A minibinder against a bacterial monooxygenase

The site on this bacterial monooxygenase posed a problem of mixed chemistry. Methionine, valine and phenylalanine side chains lay where a helical stretch met a β-sheet, with charged residues and exposed backbone close by. A binder had to displace water from the nonpolar surface while leaving the neighboring polar groups either solvated or paired.

Target sequence: MSKQILQVNFKMKITGAQYKQTYEPVAGVLAAVPGLVWKVWIVNDQEHEAGGIYLFDSEASMKAFMGGEIVASVMANSDLSDFSVKTFGIIEDLSAVTRGPVKSALNIAV

Starting sequence of the 78-residue minibinder: SNKRPVSEEEIDEVLEELFEEFKEEIRELGIDAKEARRLYRRLLRRFRRKGFSKKQAHRALKFFIMFDLEEARRRANQ

The two are predicted to dock like this:
Amino acid sequence: MSKQILQVNFKMKITGAQYKQTYEPVAGVLAAVPGLVWKVWIVNDQEHEAGGIYLFDSEASMKAFMGGEIVASVMANSDLSDFSVKTFGIIEDLSAVTRGPVKSALNIAV
Amino acid sequence: SNKRPVSEEEIDEVLEELFEEFKEEIRELGIDAKEARRLYRRLLRRFRRKGFSKKQAHRALKFFIMFDLEEARRRANQ
């Protein structure tokens, strides 16, 4: 089971604040996506660019997300354009030295 | 007017347009075109059932293909 980083970037004709307002309701839906460990929402207002960095617990969960309705709805939004997608494996030992949050789920003691 | 779901005929059009756009990469990466067509058509039918227009379905499938090709490229470079 190989963890994956998904990086999606796109241009937008709206502001970062408008982008956040539009997608704020989706954050809770994303939190329930199977195999999504976390997402960092990214924005650069000066470049009219936004996107996300996602950690998935497997290639399969990442592919299921990419073929799902959330992604399809984002692609359907005409305010967003110039989409790019990159995927990465993780150099886990180096990431650990710098405390990268790439370990699997946080264990919460009961 | 942008209101109706993509039709079955339009699904075939979208599929052929996108395969034509990416045919060299699909060939170079050794992707099984029959399996890929089956998967992509299945996705387009899902988009249709969710009410996506032709334009929306085209954009969504194109992005999925870009992802699928990126994954294939990574495997080829291992």
């Amino acid at each position: 089971m190989s963890k994956q980083i998904l990086q999606v970037n796109f241009k937008m004709k709206i502001t970062g604040a408008q982008y956040k307002q539009t997608y704020e309701p989706v954050a809770g839906v994303l939190a329930a996506v199977p195999g999504l460990v976390w997402k960092v929402w990214i924005v650069n207002d000066q470049e009219h660019e936004a996107g996300g960095i996602y950690l998935f617990d497997s290639e399969a969960s990442m592919k299921a997300f990419m073929g799902g309705e959330i992604v399809a709805s984002v692609m359907a939004n005409s305010d967003l354009s110039d989409f790019s997608v990159k995927t990465f494996g993780i150099i886990e030992d180096l990431s650990a030295v710098t405390r990268g949050p790439v370990k699997s789920a946080l264990n919460i003691a009961v | 007017s942008n209101k109706r779901p993509v039709s079955e005929e339009e699904i075939d059009e979208v599929l052929e347009e996108l395969f034509e756009e990416f045919k060299e990469e699909i060939r170079e990466l050794g992707i099984d075109a029959k399996e890929a067509r089956r998967l992509y058509r299945r996705l387009l039918r899902r988009f249709r059932r969710k009410g996506f227009s032709k334009k929306q379905a085209h954009r969504a499938l194109k992005f999925f293909i870009m992802f699928d090709l990126e994954e294939a490229r990574r495997r080829a470079n291992q």

All structures and outcomes described here were computed rather than measured. Each variant was made from the best design so far, called the working design, and compared with it.

At the start, the binder's third helix laid Phe63, Phe64 and Phe67 around target Met66, with Arg59, Asp68 and Arg74 supplying polar contacts. Binder Phe47, in the second helix, and Phe52, in the following loop, both rested on target Ala72.

For the Phe63Met/Ala76Leu variant, predicted binding to the target deteriorated. Binder Phe63 had nestled among target Val8, Met66, Val71, Met75, Phe83 and Val85, whereas binder Ala76, farther along the third helix, had made no lasting contact. The variant could not be placed reliably on the target, and the pairing obscured each mutation's share in the loss. Neither was kept.

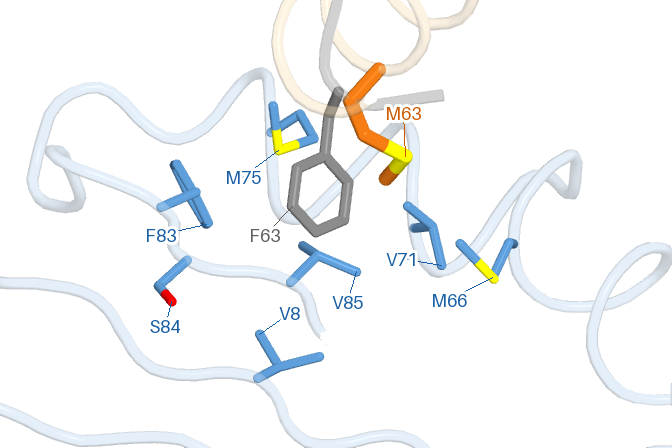
Binder Phe63Met, with the old side chain in gray, the new one in orange, and target residues including Val8, Met66, Met75 and Phe83 in blue. Here and below, any dashes link polar atoms that lie close in one sampled model; the text follows the consensus of the predictions, so the two can differ.

Phe63Met alone was predicted to bind the target more weakly. Again no dependable bound arrangement emerged. In this setting, a flexible thioether may have anchored the helix in the nonpolar pocket less well than a rigid ring. The starting sequence remained the working design.

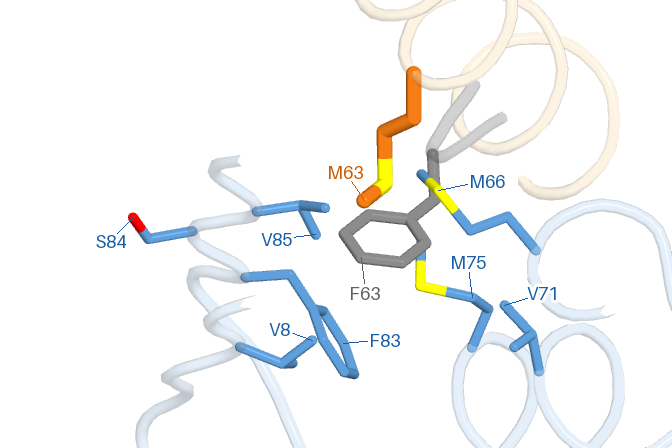
Binder Phe63Met among target Val8, Met66, Val71, Met75, Phe83 and Val85.

With Phe64Ile, the binder ranked below the working design in predicted affinity. The phenylalanine had covered target Met66 and Gly67, but the variant's position was too uncertain to assign contacts. Glycine leaves a flat patch on a helix, which a ring probably covered better than β-branched isoleucine could. Phe64 stayed.

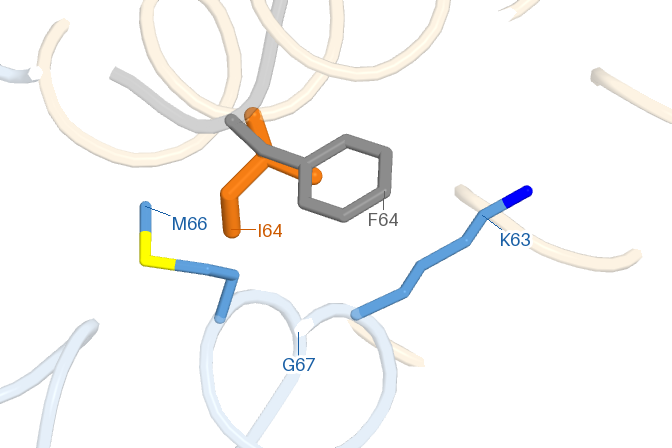
Binder Phe64Ile beside target Lys63, Met66 and Gly67.

The Phe47Tyr variant's computed affinity rose far above that of the working design. Both rings leaned from the second helix onto target Ala72, so the contacts did not explain the gain. A hydroxyl may simply have suited a partly solvated position. This variant became the working design.

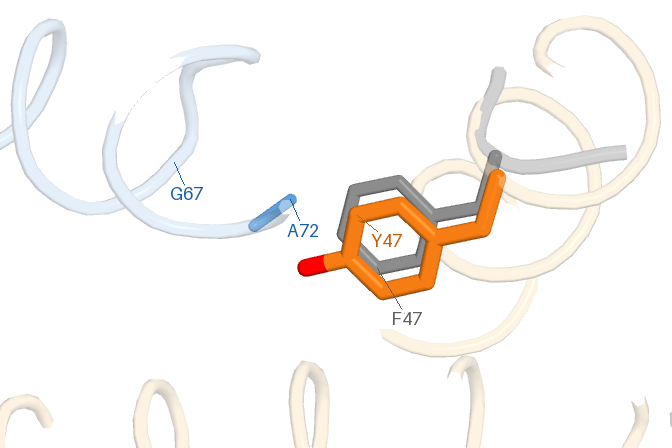
Binder Phe47Tyr near target Gly67 and Ala72.

For Leu39Glu/Phe52Tyr, modelled binding improved. In the binder's second helix, Leu39 had only grazed target Lys63, whereas glutamate formed a salt bridge with it. In the loop, tyrosine preserved the packing against target Ala72 and Ala76. The new charge pair was a plausible contributor, although neither mutation was tested alone. Both were carried forward.

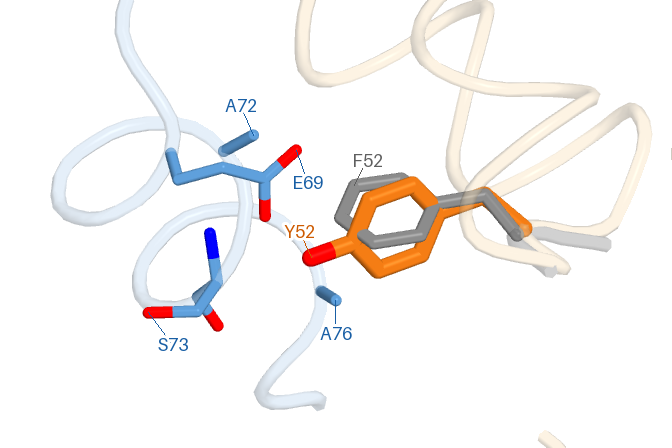
Binder Phe52Tyr with target Glu69, Ala72, Ser73 and Ala76.

All told, the Tyr47Glu variant was expected to bind about as well as the working design. Glutamate scarcely reached target Ala72, on which the ring had rested. Elsewhere, binder Arg46 settled against target Gly68 and Glu69, and binder Gln56 gained a hydrogen bond to the backbone of target Ala76, perhaps in compensation. The ring thus seemed replaceable, but with nothing gained, Tyr47 was retained.

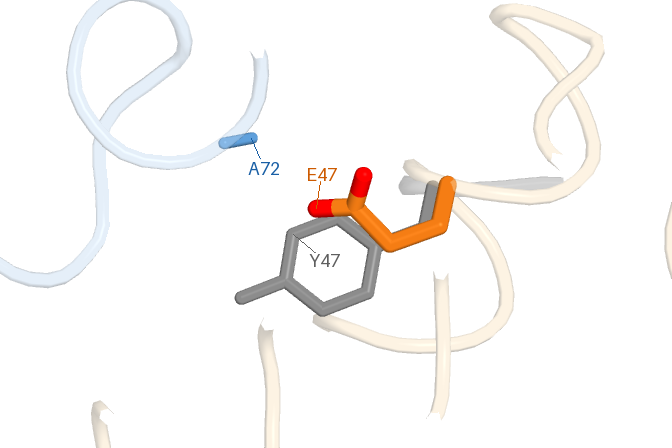
Binder Tyr47Glu opposite target Ala72.

With Phe64Pro, the binder fell far below the working design in predicted binding. The ring had lain across target Lys63, Met66 and Gly67, and no trustworthy complex was obtained with proline in its place. Lacking an amide hydrogen, proline probably disturbed the main binding helix as well as removing contact surface. It was discarded.

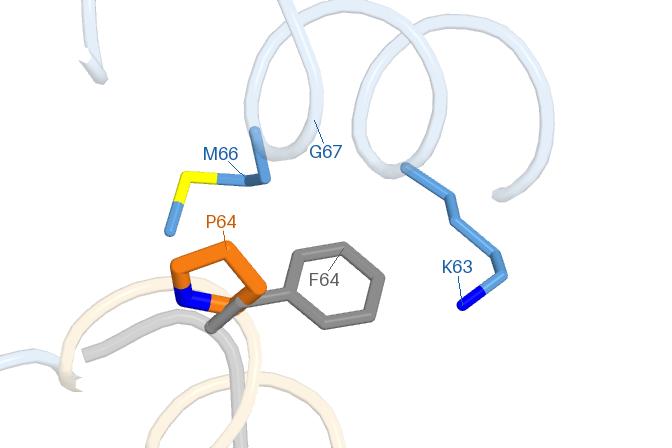
Binder Phe64Pro alongside target Lys63, Met66 and Gly67.

The Phe63Ala variant's predicted affinity sank far below that of the working design. Where phenylalanine had spanned the pocket between the target's helix and sheet, alanine touched only target Met75. A methyl group presumably left most of this hydrophobic space unfilled, and Phe63 was kept.

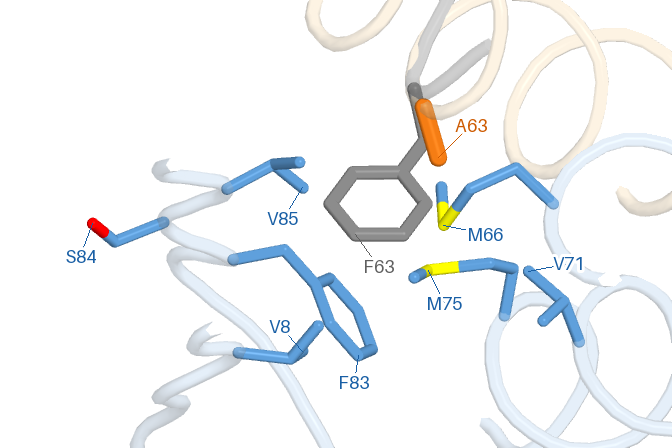
Binder Phe63Ala amid target Val8, Met66, Val71, Met75, Phe83 and Val85.

For Arg46Leu, computed binding persisted essentially unchanged. This second-helix arginine had donated a hydrogen bond to the backbone of target Gly67, while leucine merely brushed target Gly67 and Glu69. A new hydrogen bond from binder Gln56 to the backbone of target Ala76 may have offset the loss. The mutation was not adopted.

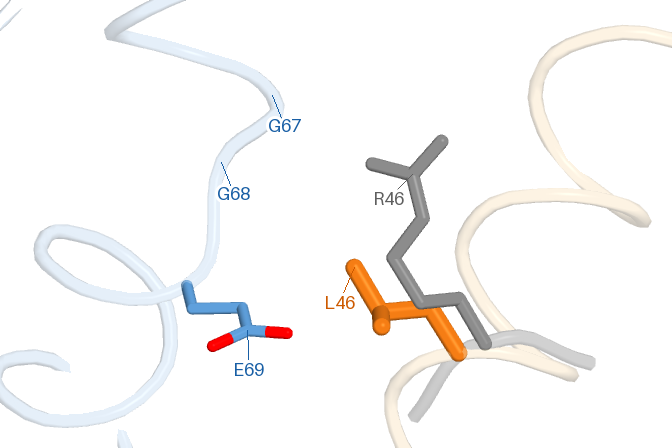
Binder Arg46Leu near target Gly67, Gly68 and Glu69.

The Ala60Met variant was predicted to bind much more weakly. Alanine in the third helix had sat against target Met75, and methionine reached target Ala72 and Ala76 as well. However, binder Leu43 lost contact with target Gly67, as did binder Tyr47 with target Ala72. The longer side chain apparently acted as a wedge, making its own contacts at the second helix's expense. Ala60 remained.

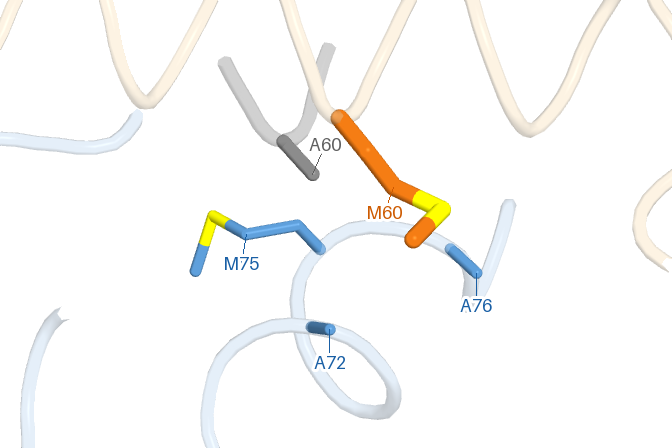
Binder Ala60Met facing target Ala72, Met75 and Ala76.

With Phe63Tyr, the binder ranked far below the working design in modelled affinity. Of the pocket residues, tyrosine retained only target Met75 and Phe83, and binder Glu70 came away from target Lys86 and Thr87. A hydroxyl needs extra room and is costly to bury without a partner, which probably displaced the ring. The variant was set aside.

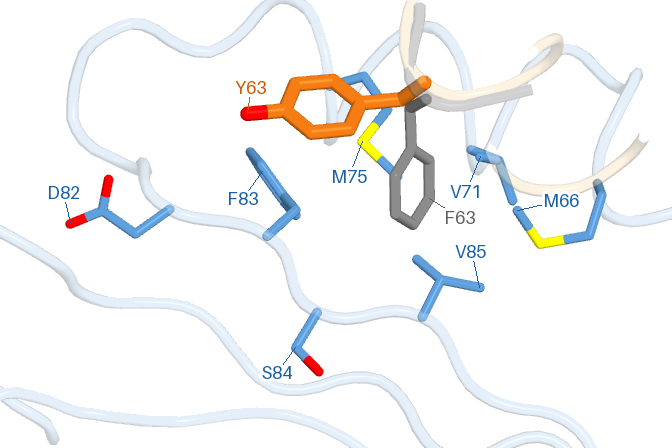
Binder Phe63Tyr with target Met66, Val71, Met75, Asp82, Phe83 and Val85.

The Glu39Trp variant's expected affinity dropped below that of the working design. Tryptophan lay against target Lys63 but could not form glutamate's salt bridge, and binder Leu43 parted from target Gly67. Complementary charge appeared more useful here than bulk, and Glu39 stayed.

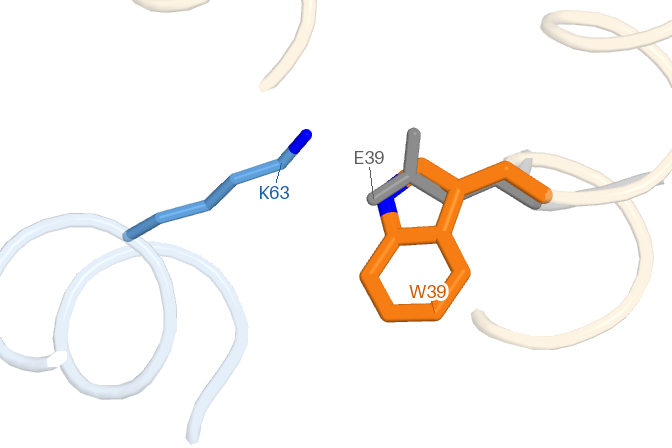
Binder Glu39Trp next to target Lys63.

For Phe64Tyr, predicted binding improved. The ring still covered target Lys63, Met66 and Gly67, and the tyrosine added a hydrogen bond to that lysine. Binder Tyr52 also gained one to target Glu69. Unlike the pocket around binder position 63, this surface offered a hydroxyl a polar partner, which may explain the opposite responses of adjacent residues. Tyr64 joined the working design.

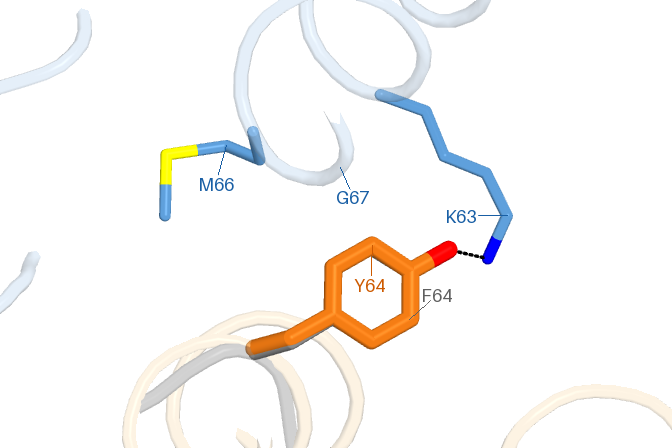
Binder Phe64Tyr beside target Lys63, Met66 and Gly67.

All told, the Gln56Thr variant was computed to bind more strongly. Early in the third helix, glutamine had touched target Ala76, while threonine met target Met75 too. Binder Arg59 gained a hydrogen bond to the backbone of target Asn77, although binder Tyr52 lost its bond to the backbone of target Ser73 and its contact with target Ala76. The compact side chain may have let this end of the helix sit more snugly. Thr56 was carried forward.

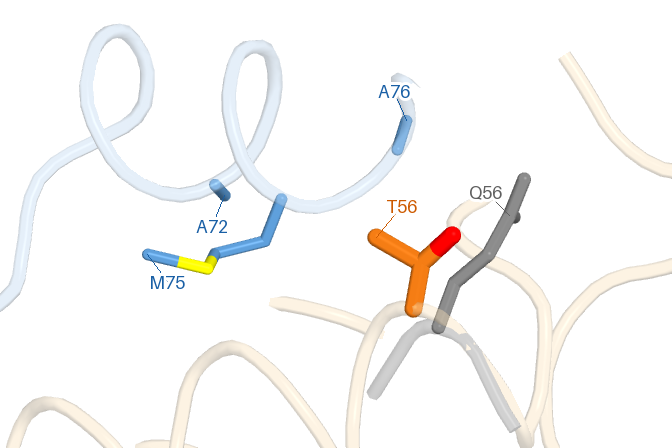
Binder Gln56Thr near target Ala72, Met75 and Ala76.

With Phe67Val, the binder was predicted to rank below the working design. Phenylalanine had stretched across target Met62, Lys63, Met66, Val85 and Thr87, of which valine reached only Met66 and Val85. Binder Tyr64 lost its hydrogen bond to target Lys63, and binder Tyr52 left target Ser73. A new contact between binder Glu71 and target Met62 seemingly could not replace the broad ring, and Phe67 was retained.

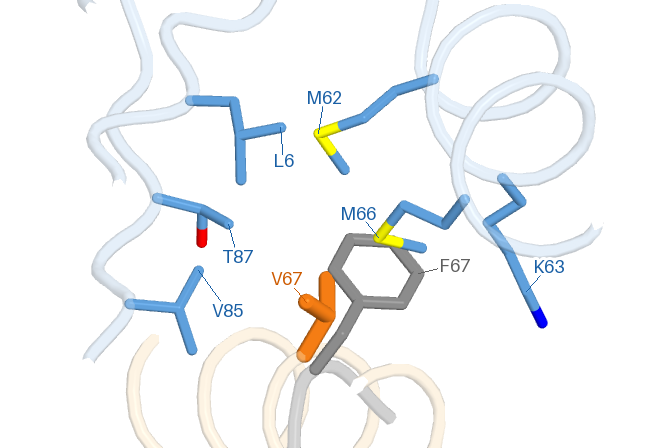
Binder Phe67Val among target Leu6, Met62, Lys63, Met66, Val85 and Thr87.

When Phe63Met was made in this working design, predicted affinity stayed about level. Methionine reached target Val8, Met66, Met75, Phe83 and Val85, missing only Val71 among the ring's partners. The same mutation had hurt the starting design, so the intervening changes may have steadied the interface enough to tolerate a flexible side chain. The working design kept Phe63.

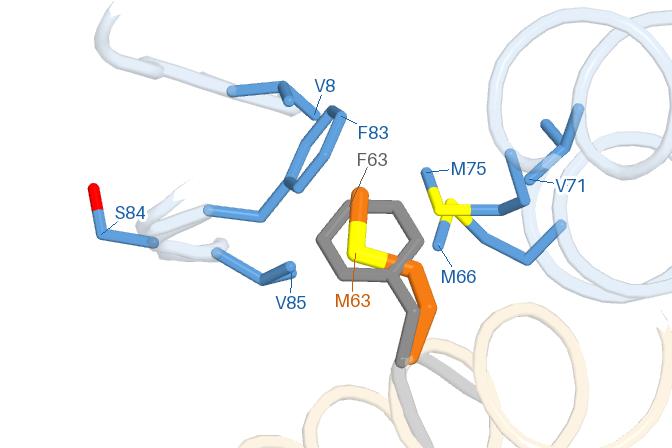
Binder Phe63Met surrounded by target Val8, Met66, Val71, Met75, Phe83 and Val85.

For Tyr47Gln/Glu70Ser, modelled binding deteriorated. Glutamine gave up the ring's contact with target Ala72 and found no stable substitute. In the third helix, serine only skimmed target Val85, Lys86 and Thr87, whereas glutamate had packed against the latter two. The contact of binder Leu43 with target Gly67 and the hydrogen bond of binder Tyr64 to target Lys63 also disappeared. Either mutation could have contributed, and both were dropped.

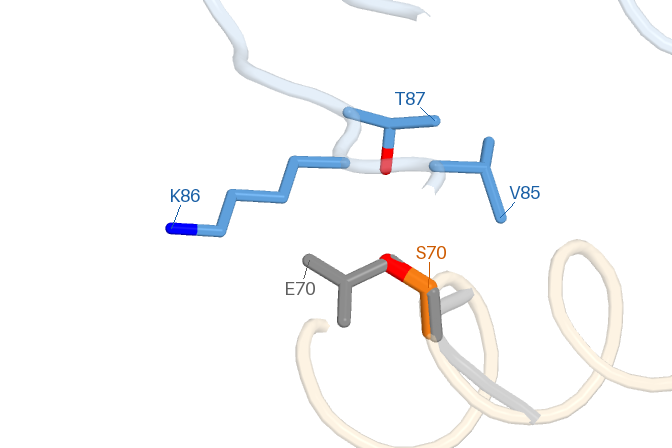
Binder Glu70Ser along target Val85, Lys86 and Thr87.

The Lys50Arg/Phe63Met variant was predicted to bind much as the working design did. Arginine preserved the second-helix lysine's packing and salt bridge with target Glu69, consistent with their shared charge. Methionine again occupied the pocket without reaching target Val71, and binder Glu70 gained a hydrogen bond to the backbone of target Thr87. Neither mutation was taken up.

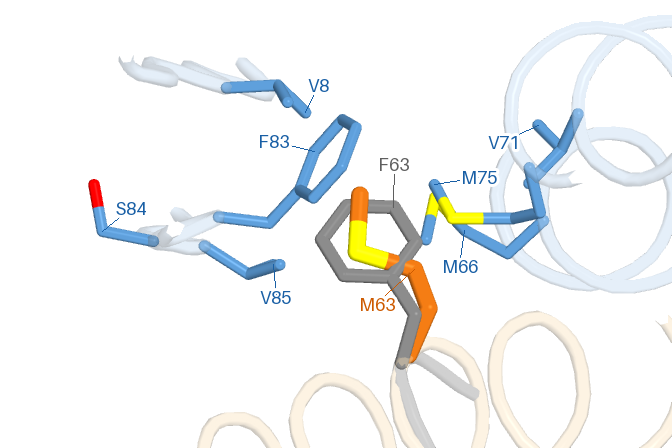
Binder Phe63Met with target Val8, Met66, Val71, Met75, Phe83 and Val85.

With Ala60Lys/Tyr64Arg, the binder ranked far below the working design in computed affinity. Alanine had fitted against target Ala72 and Met75, and tyrosine had covered target Lys63, Met66 and Gly67 while hydrogen-bonding to the lysine. The variant gave no reliable complex. Crowding at binder position 60 and repulsion between the arginine and target Lys63 were both plausible, but could not be separated. The pair was rejected.

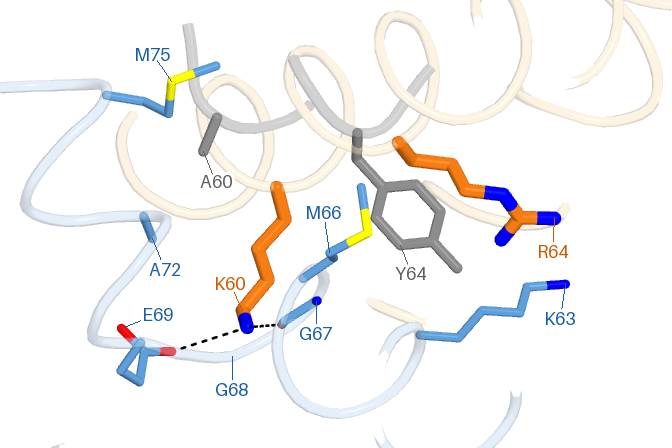
Binder Ala60Lys/Tyr64Arg facing target residues including Lys63, Met66, Gly67, Ala72 and Met75.

The best design overall carried Leu39Glu/Phe47Tyr/Phe52Tyr/Gln56Thr/Phe64Tyr. Its interface was modelled with confidence, and its predicted binding was far better than that of the start.

Final sequence: SNKRPVSEEEIDEVLEELFEEFKEEIRELGIDAKEARREYRRLLRRYRRKGYSKKTAHRALKFYIMFDLEEARRRANQ

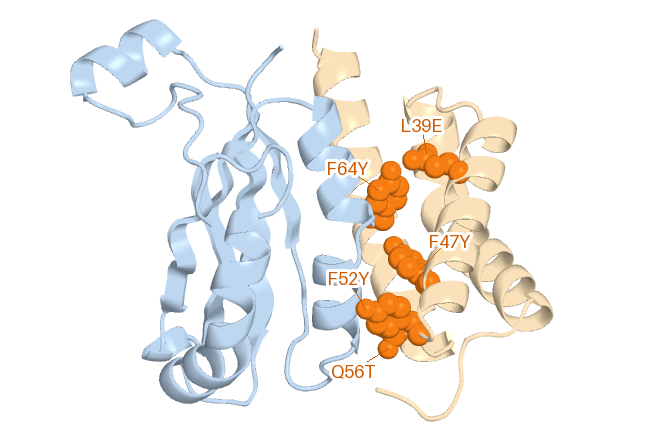
The final complex, with the target in pale blue, the binder in pale orange, and side chains that differ from the start as orange spheres.

The predictions favored a binder whose third helix carried a closely fitted nonpolar core. Binder position 63 needed a large hydrophobic side chain for the pocket around target Met75 and Phe83, with phenylalanine the dependable choice and methionine tolerated only in an improved interface. Around it, they favored phenylalanine at binder position 67, tyrosine at 64, small alanine at 60 and compact threonine at 56.

Toward the edges, the predictions favored more polar side chains on the binder: tyrosine over phenylalanine at 47, where glutamate later did about as well, and glutamate at 39 opposite target Lys63, which arrived together with tyrosine at 52. They disfavored alanine or a buried hydroxyl at binder position 63, isoleucine or proline at 64, valine at 67, a long side chain at 60, and trading the salt bridge at 39 for bulk.